Side-chain substitutions in a minibinder against Pseudomonas aeruginosa hemagglutinin

The site on Pseudomonas aeruginosa hemagglutinin posed a problem of mixed chemistry. Its strands displayed leucine, phenylalanine, valine and alanine among glutamines and charged residues, so a binder had to cover nonpolar surface while satisfying the polar groups beside it. A 67-residue minibinder and a series of its mutants were compared at this site. All structures and binding effects were computed, and would need experiments to confirm them.

Target sequence: GGALVNTGAARLASGGGLLLRSASVDNRGGKLVSQGLLEISAGSLDNSASGTLASQADMSLRLVGGALRNQQDGLIFSQAGALEVQAGSLDNRQGTLQAQGDNRLRIGGALDNQGGRLDSRAGNLDLQSGSLDNGAGGVLNSAKGWLTLVTGLFDNSAGVTQAQSLEIRAGQGVRNQQGHLSALGGDN

Starting binder sequence: DDDLDVEIEIEELPNNEVKLTLRITLASGRPFTFKFLFPANDEDDYEEELKHFRKVAPKLIDAVRGQ

Computed backbone of the complex, before any changes:
Amino acid sequence: GGALVNTGAARLASGGGLLLRSASVDNRGGKLVSQGLLEISAGSLDNSASGTLASQADMSLRLVGGALRNQQDGLIFSQAGALEVQAGSLDNRQGTLQAQGDNRLRIGGALDNQGGRLDSRAGNLDLQSGSLDNGAGGVLNSAKGWLTLVTGLFDNSAGVTQAQSLEIRAGQGVRNQQGHLSALGGDN
Amino acid sequence: DDDLDVEIEIEELPNNEVKLTLRITLASGRPFTFKFLFPANDEDDYEEELKHFRKVAPKLIDAVRGQ
């Protein structure tokens, strides 16, 4: 039950996998780096204010019901694997969640990606949330695969949503004022 | 003098994309790689990806420094 505090440009690194279980993780300005699987199971995770989570392999963030804070230039980067996130809410304003493989987010409530970036380089971007705000220059991208989105209100105004193929189910509607919403599939 | 070698490899891909591989090698010989894709078919899209790279790459280099 305690808190893991890795703040103030503190560094925590593993040449293999890194598994963290804690009541909360505070990585503001901190750096957590793993050559293998990086797995965090906690009630909440704060990677905002220039926190960095980086893995050369898969990354899994399990914050059932809790908040993932990645605003203010937070960086979550899985280079050679998939990224999976389960949380009650995600604040990714001006933050980045990027994976080489599948990038799968299951957010119970609000997903705020204003000015942020959710990205899969070679896999699918698979998003479920209570709402999704991709305005103010937010980016949702699946360079080689599908974007699949199930949400309430999807606001892509002044945002960019781009994938080879798109499947969007927004039960409370879609706003796309001055937004870019593109399925790029076609001839190579 | 530096315990960290940083190399950037650039590969042009079909569909007007440029792939940049940031390769960071520690003094131990342990490598870290991070890949970025630049769509080169639209100057605004390219500039946004460059802005992303400029924001993220130094953070990744700093995160692995001193490992």
């Amino acid at each position: 039950g305690g808190a893991l505090v890795n703040t103030g440009a503190a560094r925590l690194a593993s040449g293999g996998g890194l598994l963290l279980r804690s009541a909360s993780v505070d990585n503001r300005g901190g750096k957590l780096v793993s050559q293998g699987l990086l797995e965090i199971s906690a009630g909440s995770l704060d990677n905002s204010a220039s926190g960095t989570l980086a893995s050369q392999a898969d990354m899994s963030l399990r914050l059932v019901g809790g908040a993932l804070r990645n605003q203010q230039d937070g960086l979550i980067f899985s280079q050679a694997g998939a990224l999976e996130v389960q949380a009650g809410s995600l604040d990714n304003r001006q933050g980045t969640l990027q994976a080489q493989g599948d990038n799968r987010l299951r957010i119970g409530g609000a997903l705020d990606n204003q000015g942020g970036r959710l990205d899969s380089r070679a896999g699918n971007l698979d998003l479920q949330s209570g709402s999704l705000d991709n305005g103010a220059g937010g980016v949702l991208n699946s360079a080689k695969g599908w974007l699949t989105l199930v949400t309430g209100l999807f606001d892509n105004s002044a945002g960019v949503t781009q994938a080879q193929s798109l499947e969007i189910r927004a039960g409370q509607g879609v706003r796309n004022q001055q937004g870019h919403l593109s399925a790029l599939g076609g001839d190579n | 003098d530096d315990d960290l070698d940083v190399e950037i490899e650039i590969e042009e891909l079909p569909n007007n994309e440029v792939k940049l591989t940031l390769r960071i090698t520690l003094a131990s010989g342990r490598p870290f790689t991070f890949k970025f894709l630049f769509p080169a078919n639209d100057e605004d899209d390219y500039e946004e990806e460059l802005k992303h790279f400029r924001k993220v790459a130094p953070k990744l280099i700093d995160a692995v420094r001193g490992q």

In the starting model, the binder's third strand made backbone hydrogen bonds to target Gln35, Gln56 and Gln79. Its helix crossed target Leu75 and Phe77 and formed salt bridges on either side. Each mutant was made from, and compared with, the best design so far.

The first mutant was P31V/F32Y, in the third strand. Binder Pro31 had made a backbone hydrogen bond to target Gln35, and Phe32 had rested against target Val33, Gln35 and Gln56. The pair appeared beneficial to predicted binding and was carried forward. Val31 and Tyr32 kept the same partners, while binder His52 lost contact with target Thr96, so the contacts did not explain the gain. Valine may have suited the strand better than proline, but neither substitution was tested alone.

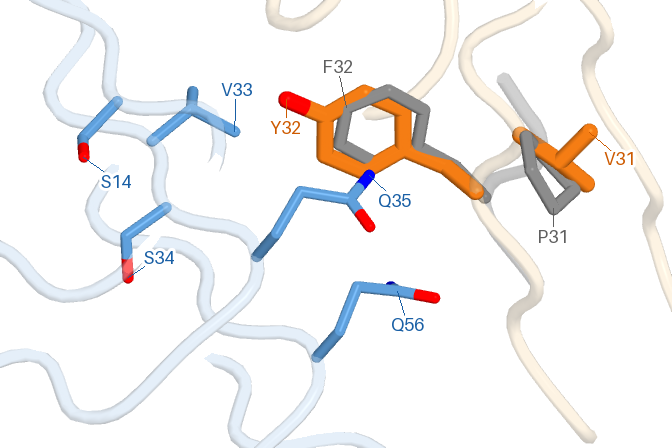
P31V/F32Y near target Val33, Gln35 and Gln56, with old side chains in gray, new ones in orange and target residues in blue. The close-ups each come from a single predicted structure, whose polar contacts are dashed; the discussion ignores those that don't recur across predictions.

Q67S changed the binder's last residue, which had lain against target Ala13. Taken on its own, it appeared neutral for predicted binding and was not kept. Ser67 only grazed target Arg11 and Ala13. Elsewhere, target Arg11 lost its salt bridge with binder Asp62 but gained a backbone hydrogen bond with binder Ala63. The terminal side chain probably contributed little.

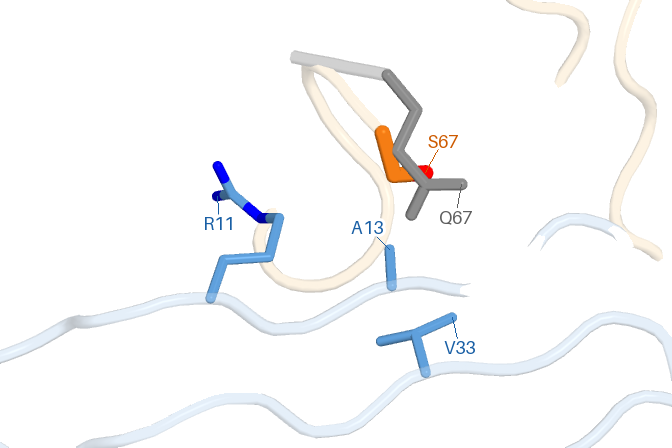
Q67S with target Arg11, Ala13 and Val33.

Y32E/Q67N replaced the ring covering target Val33, Gln35 and Gln56 and shortened the glutamine beside target Ala13. The variant showed far poorer predicted binding, and no reliable bound arrangement emerged. Since serine had been tolerated at position 67, exchanging the aromatic ring for a carboxylate was the likelier cause.

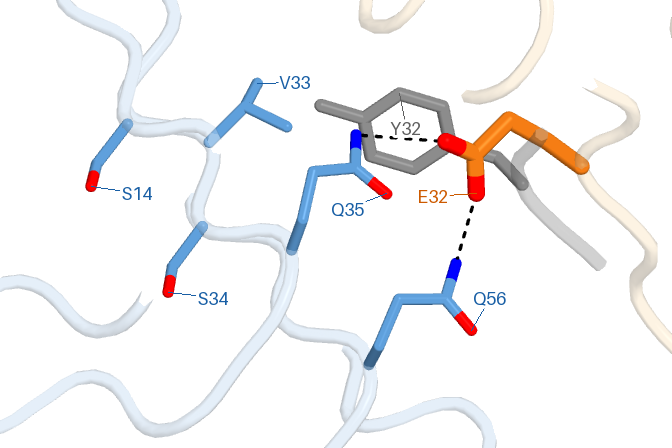
Y32E with target Val33, Gln35 and Gln56.

R30T/H52G altered both strand and helix. Binder Arg30 had leaned on target Gln35, while His52 had hydrogen-bonded to target Gln98 and contacted target Arg117. The pair appeared strongly detrimental to computed binding, and the binder could not be placed with confidence. Glycine removed the imidazole and may have loosened the helix, although the loss of Arg30 could also have mattered.

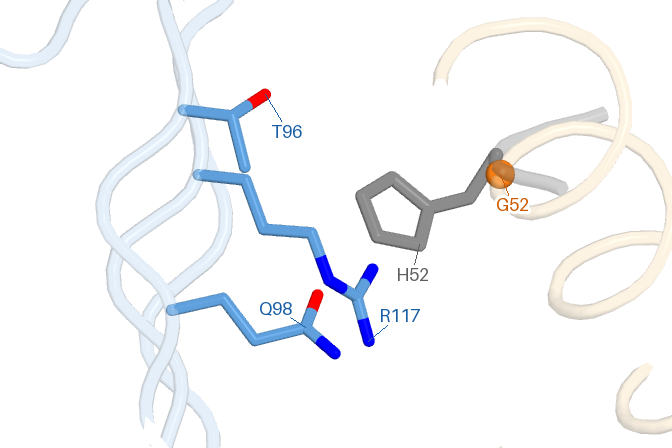
H52G with target Thr96, Gln98 and Arg117.

F34E/L37K put charges at two nonpolar strand positions. Binder Phe34 had contacted target Phe77 and Gln79, and Leu37 had made a backbone hydrogen bond to target Arg121. Taken together, the substitutions were predicted to disfavor binding greatly, leaving no dependable model of the complex. Burying a carboxylate against target Phe77 would plausibly be costly, though that effect was not separated from the lysine's.

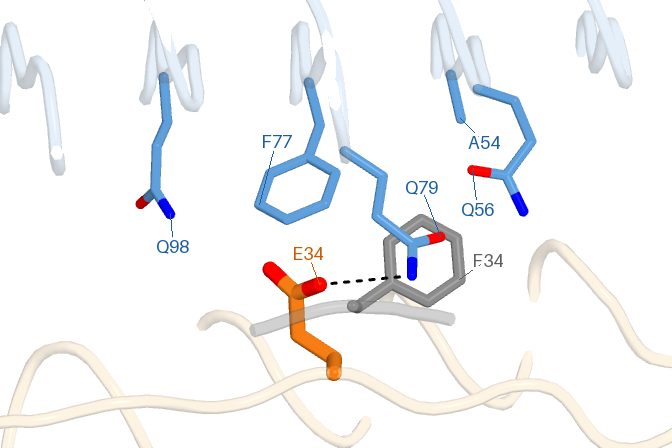
F34E with target Ala54, Phe77 and Gln79.

L37G/A63Y changed the same leucine, whose backbone bonded to target Arg121, and a helix alanine that sat against target Lys31 and Thr52. The variant showed much poorer modelled binding, and its position on the target was uncertain. Tyrosine may have been too large for the alanine's space, or glycine may have made the strand too flexible.

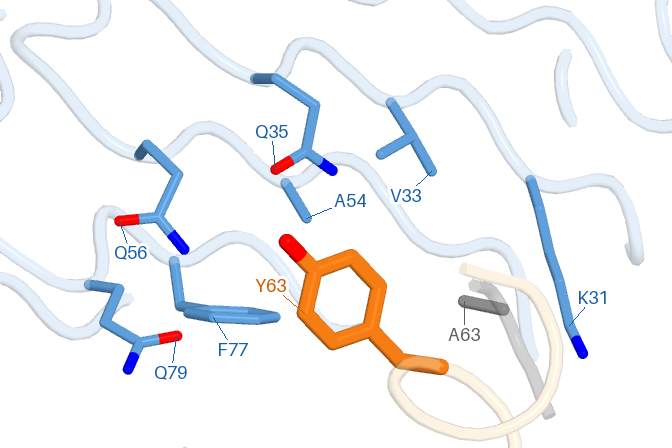
A63Y with target Lys31, Val33 and Ala54.

R30Y/V56F introduced aromatic rings where binder Arg30 had met target Gln35 and binder Val56 had met target Leu75 and Phe77. The combination appeared highly detrimental to predicted binding and gave no trustworthy contacts to inspect. Crowding beneath the helix was one possible reason, and removal of the arginine was another.

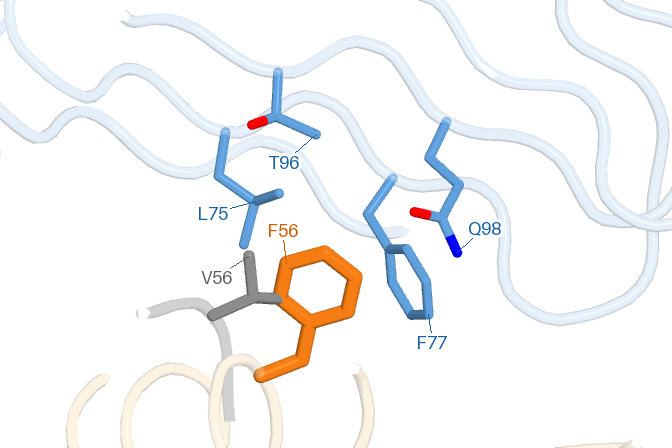
V56F with target Leu75, Phe77, Thr96 and Gln98.

Y32S placed a small hydroxyl side chain where the tyrosine had spanned target Val33, Gln35 and Gln56. Taken on its own, it appeared to disfavor predicted binding strongly, and the binder found no well-defined placement. This single substitution suggested that the broad ring mattered at position 32 and that a hydroxyl group could not stand in for it.

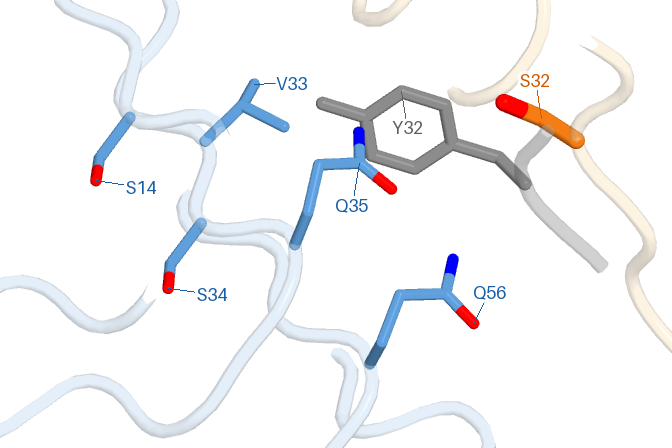
Y32S with target Val33, Gln35 and Gln56.

R30N/H52S shortened the arginine next to target Gln35 and the histidine that engaged target Gln98 and Arg117. The variant showed far poorer computed binding. Binder Asn30 scarcely reached target Gln35, and Ser52 only brushed target Arg117, with no hydrogen bond to Gln98. Both replacements seemed too short to maintain the interface, but their shares of the loss were unknown.

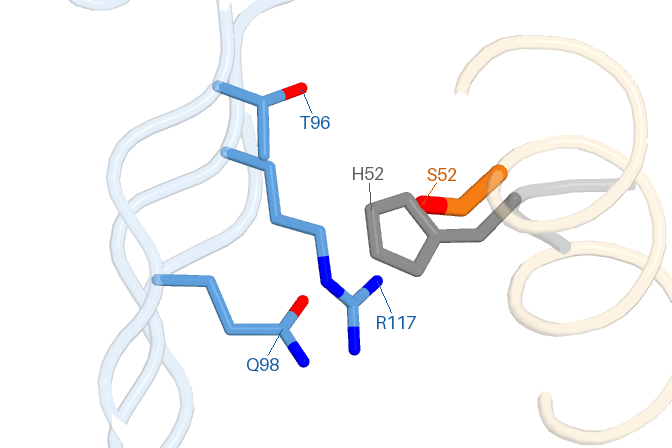
H52S with target Thr96, Gln98 and Arg117.

K35N/K59Q exchanged two lysines for neutral amides. Binder Lys35 had lain against target Gln79 and bonded to it through the backbone, while Lys59 had touched target Leu75. The pair appeared beneficial to predicted binding and joined P31V/F32Y in the best design so far. Asn35 added a side-chain hydrogen bond to target Gln79. Gln59 stayed against target Leu75 and hydrogen-bonded to target Thr52 and the backbone of Ser50, Gly51 and Asp73. Binder Phe34 traded target Gln79 for Ala54, and binder Val56 lost contact with target Phe77. Amides both donate and accept hydrogen bonds, which probably suited these polar surroundings, although neither substitution could be credited separately.

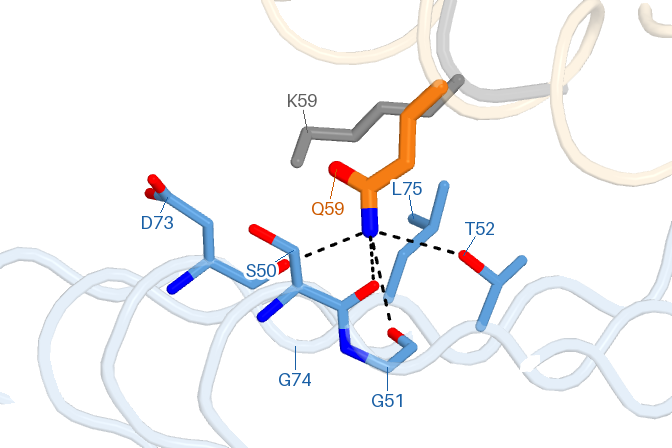
K59Q with target Ser50, Gly51, Thr52, Asp73 and Leu75.

F36M/Q67M replaced the binder ring adjoining target Phe77 and the terminal glutamine adjoining target Ala13. Together, the methionines were predicted to disfavor binding heavily. Met36 contacted target Arg121 instead of Phe77, and binder Asn35 no longer lay closely against target Gln79. Met67 spread over target Arg11, Ala13 and Val33. The wider terminal contact apparently did not make up for the lost contact between aromatic rings.

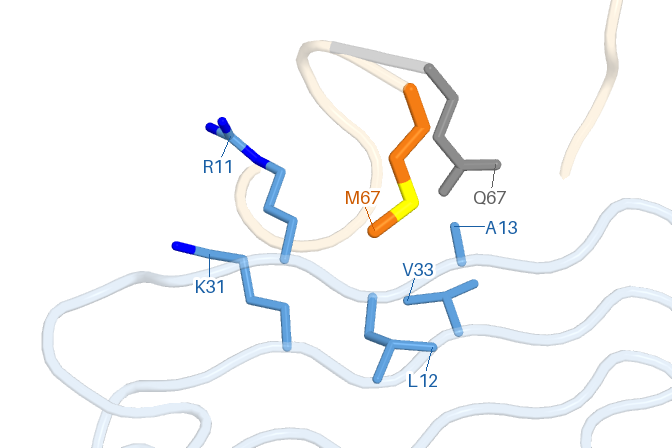
Q67M with target Arg11, Ala13 and Val33.

R30E/V56F reversed the charge beside target Gln35 and enlarged the valine that rested on target Leu75. The variant showed much poorer predicted binding. Glu30 made only glancing contact with target Gly15 and Gln35, while Phe56 reached target Thr96 as well as Leu75. Farther along the helix, binder Asp62 lost its salt bridge and backbone hydrogen bond to target Arg11, which bonded instead to the backbone of binder Ala63 and Val64. The larger ring may have displaced the helix, but V56F was never tested with Arg30 intact.

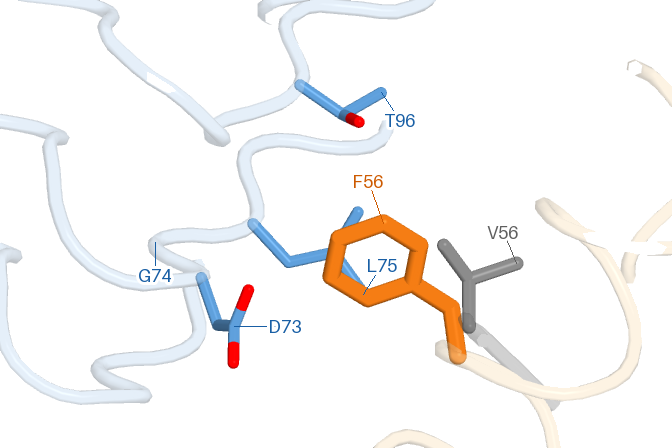
V56F with target Asp73, Gly74, Leu75 and Thr96.

R65E reversed the charge of a binder loop residue that had made a backbone hydrogen bond to target Arg11. It appeared inconsequential for computed binding and was not retained. Glu65 preserved that bond, which needs no particular side chain, and this probably accounted for the tolerance. The new carboxylate formed no salt bridge with target Arg11. Binder Asp62 lost its own bridge to that arginine while gaining a backbone hydrogen bond to target Lys31.

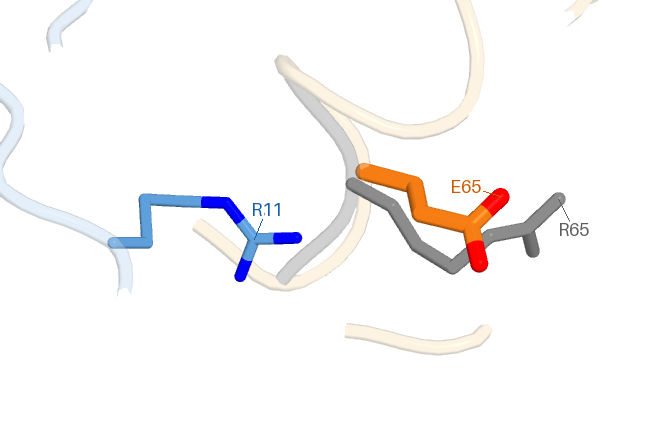
R65E with target Arg11.

P39I changed a third-strand proline that had no persistent contact with the target. Taken on its own, it appeared to favor predicted binding and was carried forward. Ile39 only skimmed target Ala143, but binder Phe36 gained contact with target Gln98, and binder Leu37 with target Lys144. The benefit may therefore have been indirect, with a beta-branched residue letting the strand settle against the target better than proline had.

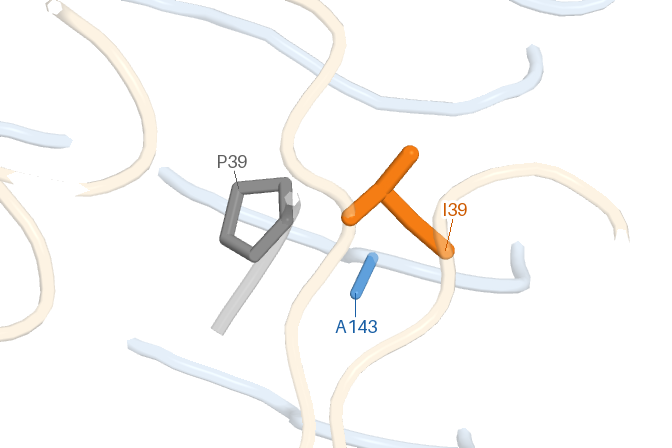
P39I with target Ala143.

Y32T put a beta-branched residue in place of the tyrosine lying across target Val33, Gln35 and Gln56. The variant showed far poorer modelled binding. Thr32 hardly reached target Gln35 and Gln56, and binder Arg30 and Val31 both lost their hold on Gln35. As with serine and glutamate, the missing ring was the likely cause, and it seemed to have supported the neighboring stretch of strand too.

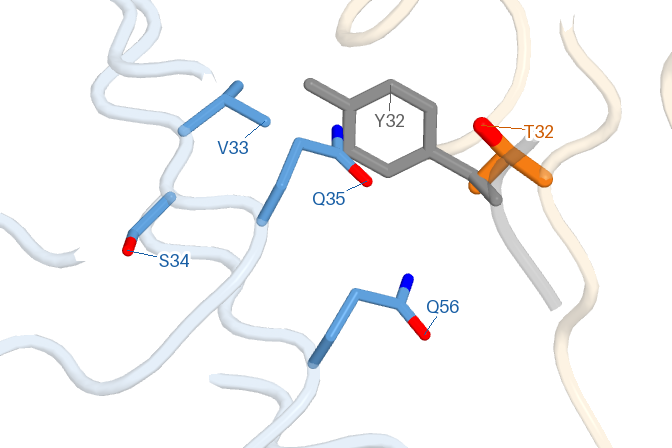
Y32T with target Val33, Ser34, Gln35 and Gln56.

Q59R/A63M enlarged two helix residues. Binder Gln59 had touched target Leu75 and hydrogen-bonded to target Thr52 and the backbone of Ser50 and Asp73, while binder Ala63 had fitted against target Lys31 and Thr52. The pair appeared severely detrimental to predicted binding. Arg59 retained the glutamine's partners, but Met63 lay on target Val33 and Ala54. Binder Tyr32 lost target Val33, and binder Arg30 and Val31 lost target Gln35. Methionine may have intruded on the strand's space, in keeping with the earlier mutant containing A63Y, although a cost from the arginine was not excluded.

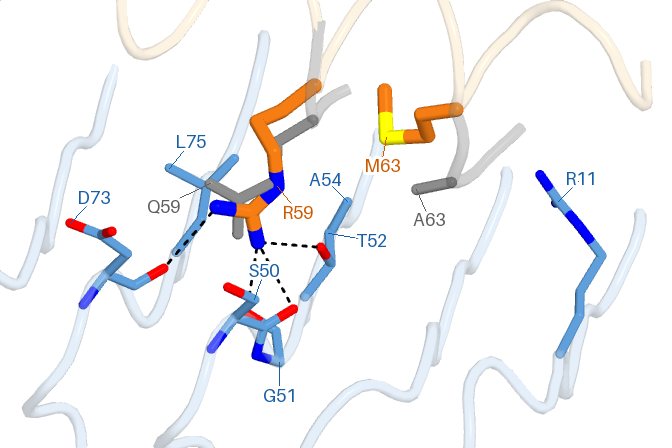
Q59R/A63M with target Ser50, Thr52, Ala54, Asp73 and Leu75.

H52Y/K55E changed residues a helical turn apart. Binder His52 had hydrogen-bonded to target Gln98 and Arg121 and contacted Arg117, while binder Lys55 had formed a salt bridge with target Asp73 and a hydrogen bond to the backbone of target Gln94. Taken together, the substitutions appeared neutral for predicted binding and were not kept. Tyr52 lay against target Thr96, Gln98 and Arg117 and still bonded to Gln98, whereas Glu55 had no lasting partner. Binder Glu49 lost its salt bridge to target Arg117, and binder Phe36 its contact with target Gln98. Broader packing may have offset these losses, or both substitutions may have mattered little.

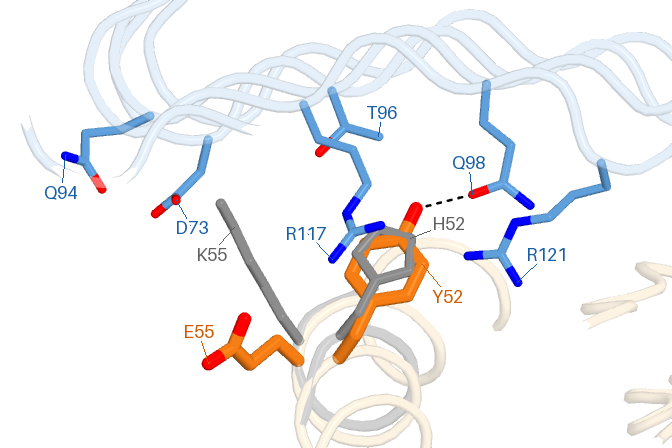
H52Y/K55E with target Asp73, Gln94, Thr96, Gln98, Arg117 and Arg121.

The best design overall carried P31V/F32Y/K35N/P39I/K59Q. Its predicted binding was far better than that of the starting design, and its interface was modelled with confidence.

Final binder sequence: DDDLDVEIEIEELPNNEVKLTLRITLASGRVYTFNFLFIANDEDDYEEELKHFRKVAPQLIDAVRGQ

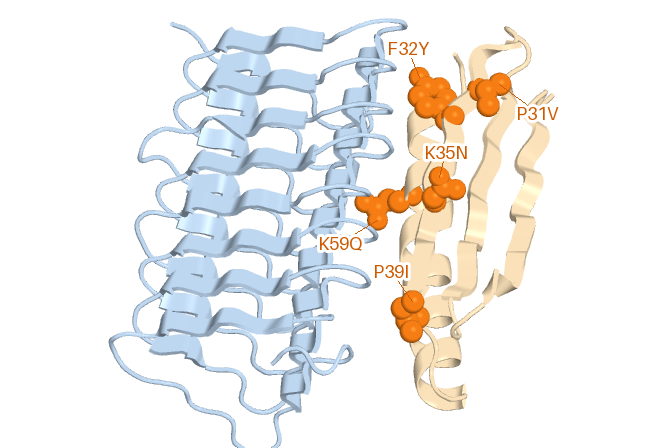
The final complex, with the target in pale blue, the binder in pale orange and side chains that differ from the start as orange spheres.

Overall, the predictions favored a binder strand that hydrogen-bonded through its backbone to target Gln35, Gln56, Gln79 and Arg121 while presenting aromatic side chains. The evidence was clearest at binder position 32, where tyrosine or phenylalanine covered target Val33 and the nearby glutamines, and serine or threonine was strongly disfavored. Paired substitutions also supported keeping binder Phe34 and Phe36 against target Phe77. Isoleucine was preferred to proline at strand position 39, and valine may have served similarly at 31. Amides at binder positions 35 and 59 were favored as a pair, facing target Gln79 and the polar groups around target Thr52.

On the binder helix, the predictions favored compact nonpolar residues at 56 and 63 and a ring at 52 able to hydrogen-bond to target Gln98, although these inferences rested on double mutants. Binder Glu17, Glu49 and Asp62 paired with basic target residues, and binder Leu60 covered target Leu75 and Phe77, but none was varied. Binder positions 65 and 67 tolerated glutamate and serine, respectively, without gain. The predictions argued most directly against removing the ring at 32 and, less certainly, against charge at 34, small residues at 52, bulk at 56 or 63, and replacement of binder Arg30 or Leu37.